A minibinder against arginine-tRNA ligase

The surface of arginine-tRNA ligase covered by this binder consisted of several helical segments and an adjoining loop. It combined aliphatic side chains and a loop tryptophan with charged groups, including a lysine and two glutamates. The binder, a 92-residue miniprotein, met it mainly through its first two helices.

Target sequence: MSAVRFNIIRVSPEKGINFRWEDALSFESDSAPFIMYSHARACSISRRLKAAGHDVDALVAEVQDWYGLSDSAAALVKRIATFAEALNNSIVGQRPNLFSSYLLALATEYNRFYHDNHVMEDTGINSRNLALSETARELIAAGCEGLGIIAVESM

Starting binder sequence: RPSVLRRLAVITIQALPQNGDDDAEEPLRSVLSFIASSFSEDEREEVLRELRRSMNDDVREAFKRFLSRNDGDPDVDAMLREIFPSPYREAR

A model of the two together, with the target as the first chain:
């Protein structure tokens, strides 16, 4: 995981920052299980496709057409786009709760996406939805690692 | 080198101009700033290579229309020059 590479901690420490990942973990306990549940849901999709013999990484890499996303898919894309900024703002601003709120929003948008958009369809695999699900899975895992939360693969 | 961050960059640059309305500007600026500040030269070239492989006229026109609404914002222009160096922008 190289999420640390995008961390601008090198810029932050000289401001006398008392940023603590443990303070970020003080967000509401119901929020943490929900984030973990969302990650496990995304992992289940990946696991089932791999067990069925699909090369998930290859399917994701071949996606080229992003025109005409559903509302929930577009909302997920917008959330994903701000991951690095949210992490940086929480560190630089010494506001770790901002990043935990971001992760909750990401998990919320992912679950709405999950309900409205199917990866495994009767006609085959929707590789575009798979690419979004895989991206969310990896970002939630990276975010949990940064908060010291164990990313659950199944519940 | 984490492929998810490259994937994030490519997906958002392709999808946001086509699927975002007024509220897509901030997320797109976030991604462009992130690429400009955090990616190495090699990583930026990889993003460009992926975008050229999958970029079509509809995406390109949506992207141009989206950015023209920013009245040539210097910060956005600088990010674009980092991602799409002038010699390679229209070289196809």
């Amino acid at each position: 995981m190289s999420a640390v590479r995008f961390n601008i901690i090198r810029v932050s420490p000289e401001k006398g920052i008392n940023f603590r990942w443990e303070d970020a973990l003080s967000f509401e306990s119901d929020s943490a299980p929900f984030i973990m549940y969302s990650h496990a849901r995304a992992c289940s999709i990946s696991r089932r496709l791999k067990a069925a013999g699909h090369d998930v990484d290859a399917l994701v890499a071949e996606v080229q057409d992003w025109y005409g996303l559903s509302d929930s898919a577009a909302a997920l894309v917008k959330r994903i786009a701000t991951f690095a900024e949210a992490l940086n703002n929480s560190i630089v601003g010494q506001r770790p709760n901002l990043f935990s709120s971001y992760l909750l929003a990401l998990a919320t948008e992912y679950n709405r996406f999950y309900h409205d958009n199917h990866v495994m369809e009767d006609t085959g695999i929707n590789s575009r939805n798979l690419a979004l699900s895989e991206t969310a899975r990896e970002l939630i895992a990276a975010g949990c690692e940064g908060l010291g939360i164990i990313a659950v693969e199944s519940m | 080198r984490p492929s998810v961050l490259r994937r994030l960059a490519v997906i958002t640059i392709q999808a946001l101009p086509q699927n975002g309305d007024d509220d897509a500007e901030e997320p797109l600026r976030s991604v462009l700033s992130f690429i400009a500040s955090s990616f190495s030269e090699d990583e930026r070239e990889e993003v460009l290579r992926e975008l050229r492989r999958s970029m079509n006229d509809d995406v390109r026109e949506a992207f141009k229309r989206f950015l023209s609404r920013n009245d040539g914002d210097p910060d956005v222009d600088a990010m674009l020059r980092e991602i799409f160096p002038s010699p390679y922008r229209e070289a196809r």

Binder helix 1 lay against target Trp66, Val77, Ile80, Ala81 and Leu139, and its Gln14 and Asn19 made hydrogen bonds to the target loop. Helix 2 ran past target Lys78, Thr82, Ala84 and Glu85. All structures and effects on binding described here came from computation, not experiment. Each mutant was made from, and compared with, the best design so far, called the template.

R7K changed an arginine in binder helix 1 that touched target Val60 and formed a salt bridge with Glu138. Should R7K be adopted, the prediction ran, the target would be held more weakly. Lysine kept the salt bridge but lost Val60, suggesting that arginine's reach and broad guanidinium group mattered as well as its charge.

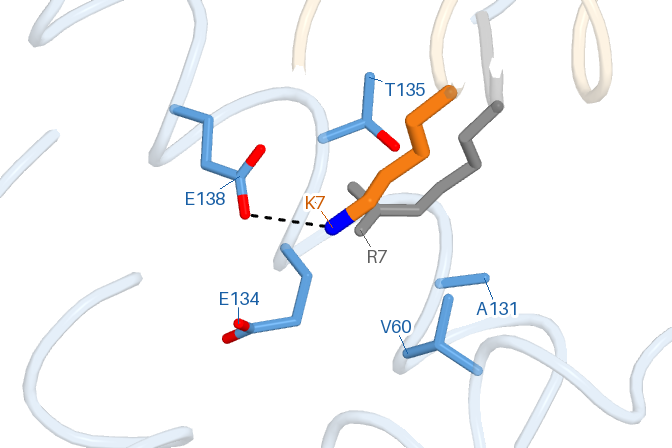
R7K, with the old side chain in gray, the new one in orange, and target Val60, Thr135, Glu138 and their neighbors in blue. Throughout, dashed lines are the polar contacts of just the one model drawn; only those that persist from model to model count as bonds in the text.

D23E lengthened an aspartate in binder helix 2 that lay against target Lys78 and paired with its charge. This variant was predicted to engage the target far less strongly than the template did. It could not be placed reliably on the target, so there were no contacts to explain the cost of one extra methylene group.

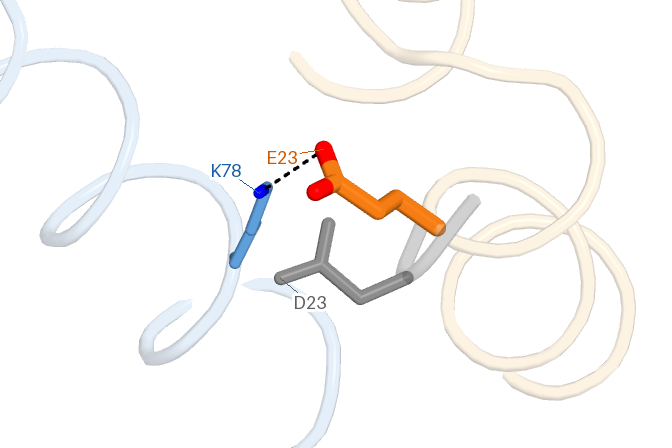
D23E, shown with target Lys78.

R7Y+S40W replaced binder Arg7, the partner of target Val60 and Glu138, and Ser40, a loop residue with no lasting target contact. On this prediction, the pair would make binding weaker. Tyr7 touched target Val60, Glu134, Thr135 and Glu138, while Trp40 found no regular partner. The binder shifted, and its Asp23 lost the salt bridge to target Lys78. Losing the ion pairs at both positions 7 and 23 may have outweighed the added packing, although the two mutations were not separated.

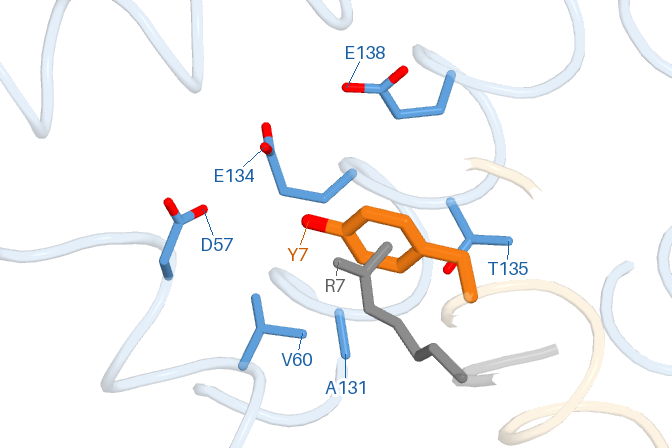
R7Y, shown with target Val60, Glu134, Thr135 and Glu138.

I11L+F39Y altered binder Ile11, which rested on target Trp66 from helix 1, and Phe39, a loop residue without a steady target partner. Predicted affinity was compromised. Leu11 kept Trp66 and also reached target Val77, Leu132 and Thr135, while Tyr39 stayed out of the interface. Nearby, binder Arg7 and Leu8 traded target Val60 and Ile80 for other partners. Helix 1 may have been seated less well despite its new contacts, but either mutation could have been responsible.

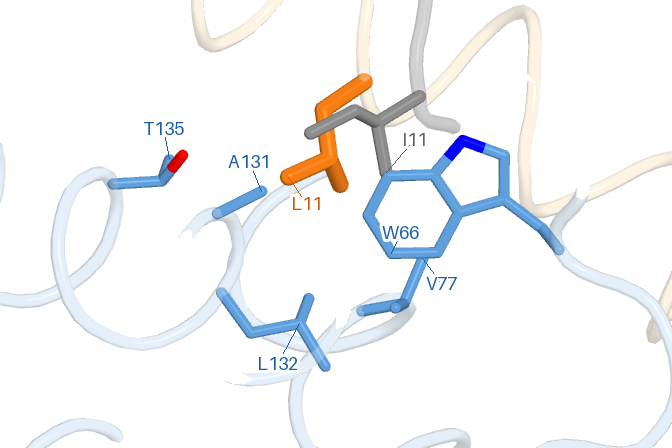
I11L, shown with target Trp66, Val77, Ala131, Leu132 and Thr135.

S33R replaced a serine in binder helix 2 that made no persistent contact with the target. Our model estimated that it boosted binding, and the mutant became the template. Arg33 formed a salt bridge with target Glu85. The long side chain probably spanned a gap that serine could not, and its charge may also have offset the repulsion between that glutamate and binder Glu26.

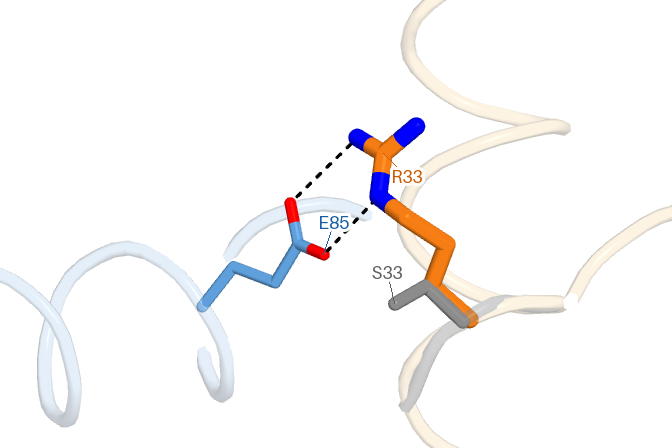
S33R, shown with target Glu85.

F34I exchanged the aromatic ring in binder helix 2 that lay on target Ala84 for a branched aliphatic group. Should it be adopted, the target was expected to be held about equally tightly, and the template was left unchanged. Ile34 touched target Ala84 and Glu85, so a smaller hydrophobic residue apparently sufficed here.

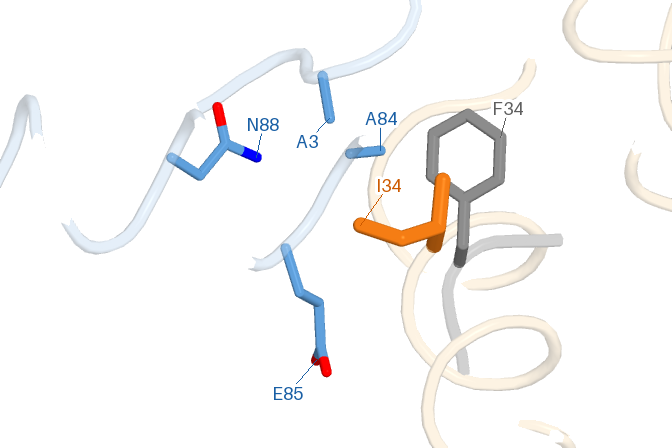
F34I, shown with target Ala84, Glu85 and Asn88.

R7Y+L16V changed two residues of binder helix 1. In this template Arg7 contacted target Val60, Thr135 and Glu138, and Leu16 lay against target Val77 and Lys78. In the model, the variant engaged the target much less strongly than the template did. No dependable bound arrangement emerged. Removing a salt bridge while shortening a hydrophobic side chain plausibly loosened the helix at two points, though the share of each was unknown.

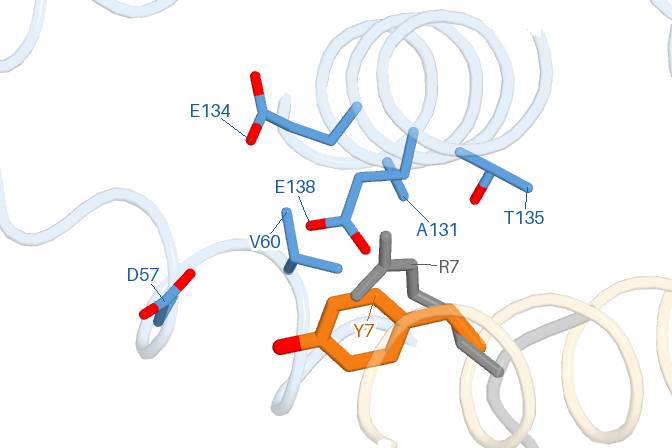
R7Y, shown with target Asp57, Val60, Glu134, Thr135 and Glu138.

P27A removed the proline ring that binder helix 2 presented to target Lys78. On this prediction, P27A would weaken binding. Alanine only grazed target Lys78, Ala81 and Thr82, and binder Ser30 lost its contact with Thr82. Alanine usually suits a helix better than proline does, but here the ring seemed to supply useful packing.

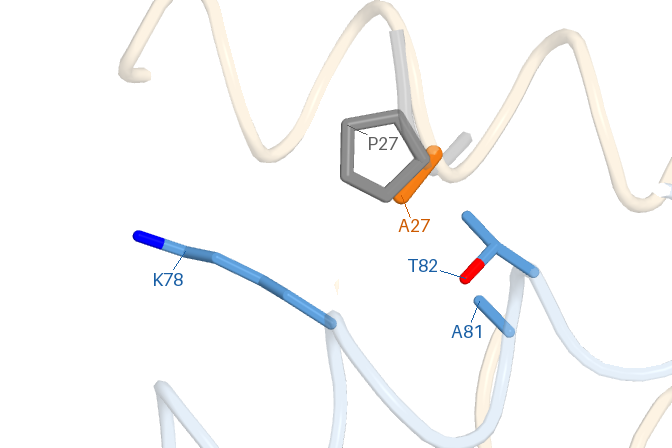
P27A, shown with target Lys78, Ala81 and Thr82.

A24L enlarged an alanine in binder helix 2 that just brushed target Lys78. Computed affinity was severely compromised. Leucine made no stable target contact, and binder Thr12, Pro27 and Ser30 lost their packing against target Val77, Lys78 and Thr82, respectively. The extra bulk probably disturbed the way the two helices sat on the surface.

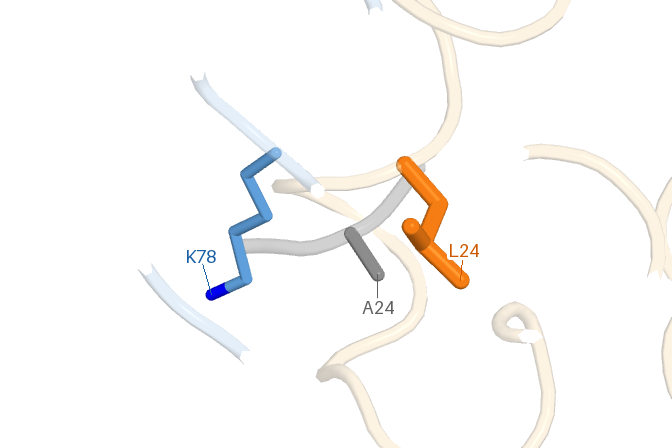
A24L, shown with target Lys78.

L16Q+R33K altered binder Leu16, which covered target Val77 and Lys78, and binder Arg33, the partner of target Glu85. Our model estimated that the pair greatly diminished binding. The binder's position was left uncertain. A polar amide may have been ill suited to the nonpolar patch, or lysine may have reached the glutamate less well, and this mutant could not distinguish the two.

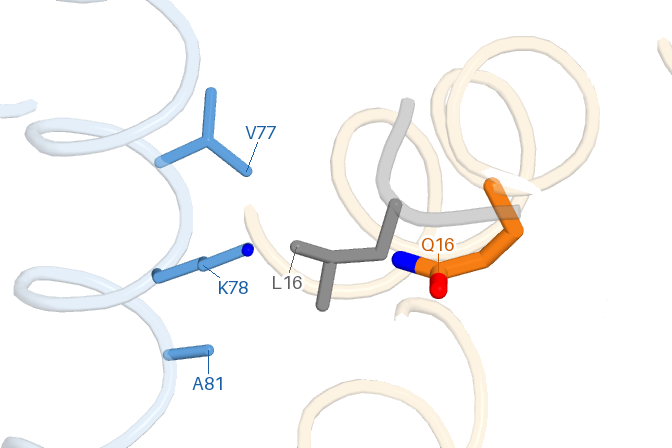
L16Q, shown with target Val77, Lys78 and Ala81.

V4K+D21Q changed binder Val4, which touched target Glu138 and Leu139 from helix 1, and the loop residue Asp21, which in this template formed a salt bridge with target Lys78. Should both be adopted, the target was predicted to be held far more weakly. Lys4 touched Glu138 without forming a salt bridge and lost Leu139, while Gln21 had no lasting partner. The loss of a hydrophobic contact, an ion pair or both was the likely cause.

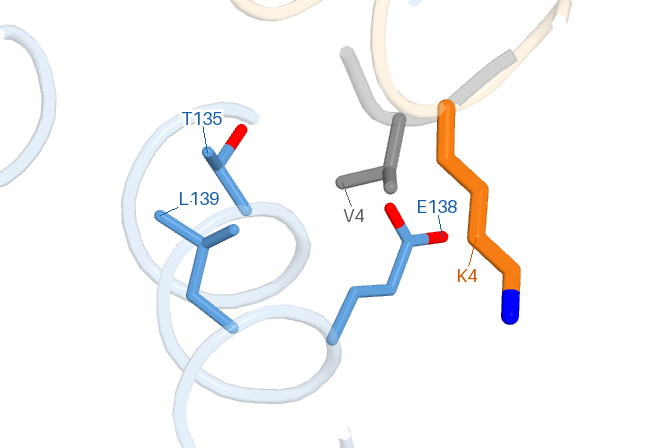
V4K, shown with target Thr135, Glu138 and Leu139.

I11Q put an amide in place of the binder isoleucine resting on target Trp66. The variant was computed to engage the target far less strongly than the template did. The model settled on no trustworthy complex. The indole ring and its largely nonpolar surroundings probably offered glutamine little in return for shedding water.

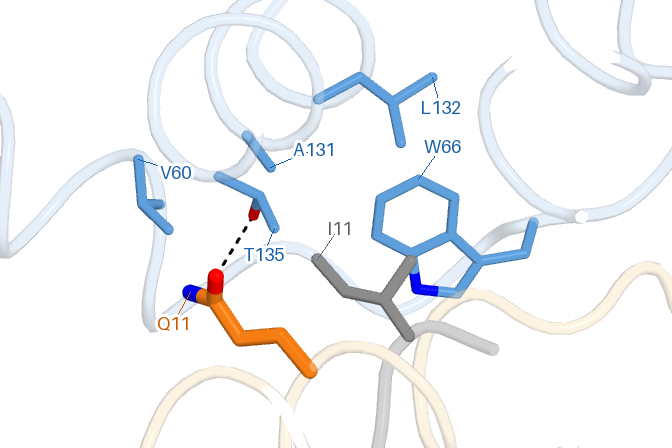
I11Q, shown with target Val60, Trp66, Ala131, Leu132 and Thr135.

S30G removed a side chain in binder helix 2 that touched target Thr82 and hydrogen-bonded to Glu85. On this prediction, binding would be weaker. Glycine kept neither interaction, and binder Pro27 lost contact with target Lys78. The missing hydroxyl and glycine's low helix propensity could both have contributed.

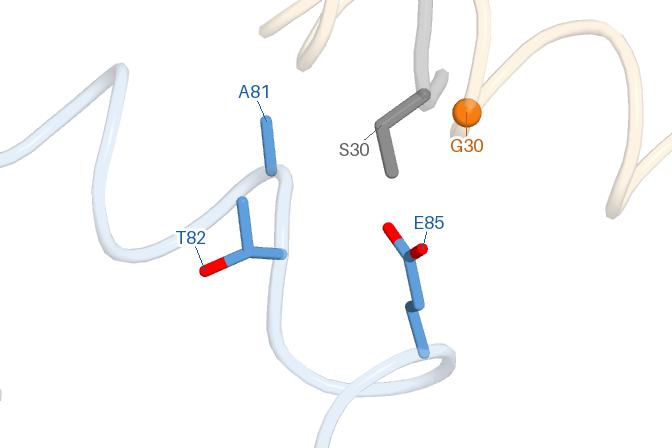
S30G, shown with target Ala81, Thr82 and Glu85.

R1L+F34I combined a change at the binder's N-terminal Arg1, which had no regular target partner, with replacement of Phe34, which lay on target Ala84. Predicted affinity was improved, and both mutations joined S33R in the template. Ile34 again touched target Ala84 and Glu85, whereas Leu1 made no sustained contact. Since F34I alone had been about neutral on the same template, the gain appeared to need R1L, alone or in combination, but the contacts did not explain it.

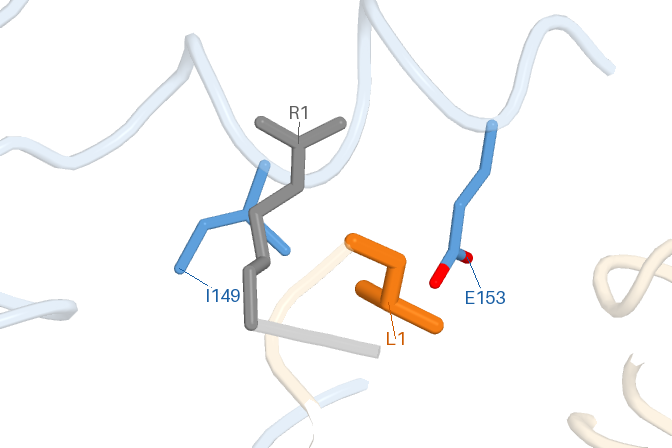
R1L, shown with target Ile149 and Glu153.

D23E+A91R changed binder Asp23, which packed against and paired with target Lys78, and Ala91 in helix 6, which had no steady part in the interface. Our model estimated that the pair boosted binding, and it was carried forward. Glu23 kept the salt bridge but not the packing, and Arg91 gained no lasting partner, so the contacts gave no clear reason. D23E alone had fared very poorly in the starting design, which suggested that its effect depended on A91R or on the mutations adopted in between.

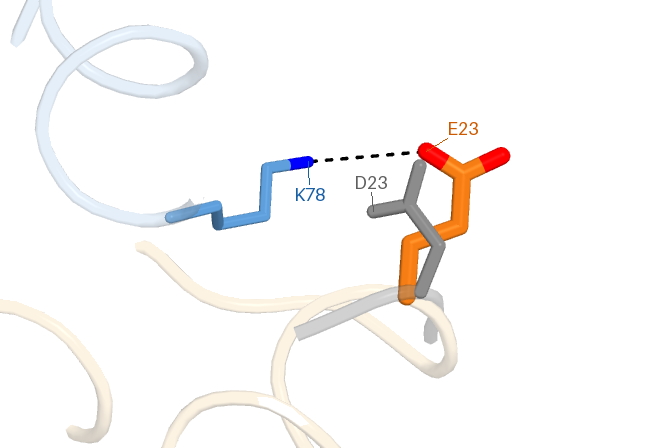
D23E, shown with target Lys78.

The best design overall was R1L+D23E+S33R+F34I+A91R. It was predicted to bind far better than the starting design, and its interface was modelled with confidence.

Final binder sequence: LPSVLRRLAVITIQALPQNGDDEAEEPLRSVLRIIASSFSEDEREEVLRELRRSMNDDVREAFKRFLSRNDGDPDVDAMLREIFPSPYRERR

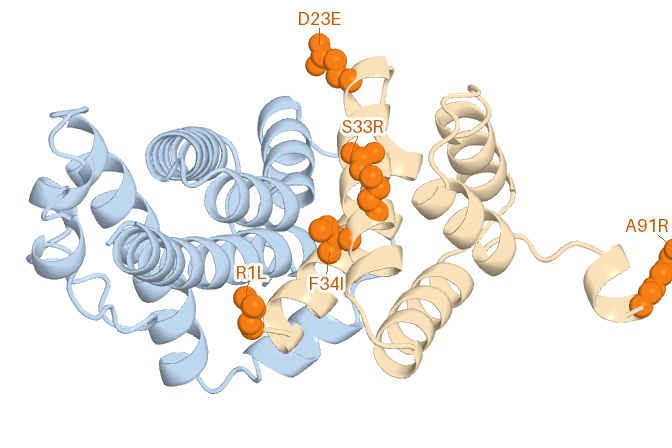
The final complex, with the target in pale blue, the binder in pale orange and the side chains that differ from the start as orange spheres.

In binder helix 1, the predictions favored a largely nonpolar face, with Val4, Leu8, Ile11, Thr12, Ala15 and Leu16 covering target Trp66, Val77, Ile80, Ala81 and Leu139. At binder position 7 they favored arginine, which reached both target Val60 and Glu138. Binder Gln14, Gln18 and Asn19 supplied hydrogen bonds to the target loop around Trp66, although these positions were never varied.

In and near helix 2, they favored complementary charges: acidic binder residues at 21 and 23 for target Lys78, and Arg33 with the Ser30 hydroxyl for target Glu85. Alanine was preferred at binder position 24 and proline at 27, while 34 accepted phenylalanine or isoleucine. The predictions argued against bulk at 24, trimming 27 or 30, and a polar residue at 11. On the less certain evidence of paired mutations, they also argued against polar residues at 4 and 16 and against giving up salt bridges. A side chain that touched more of the target did not, by that alone, signal better predicted binding.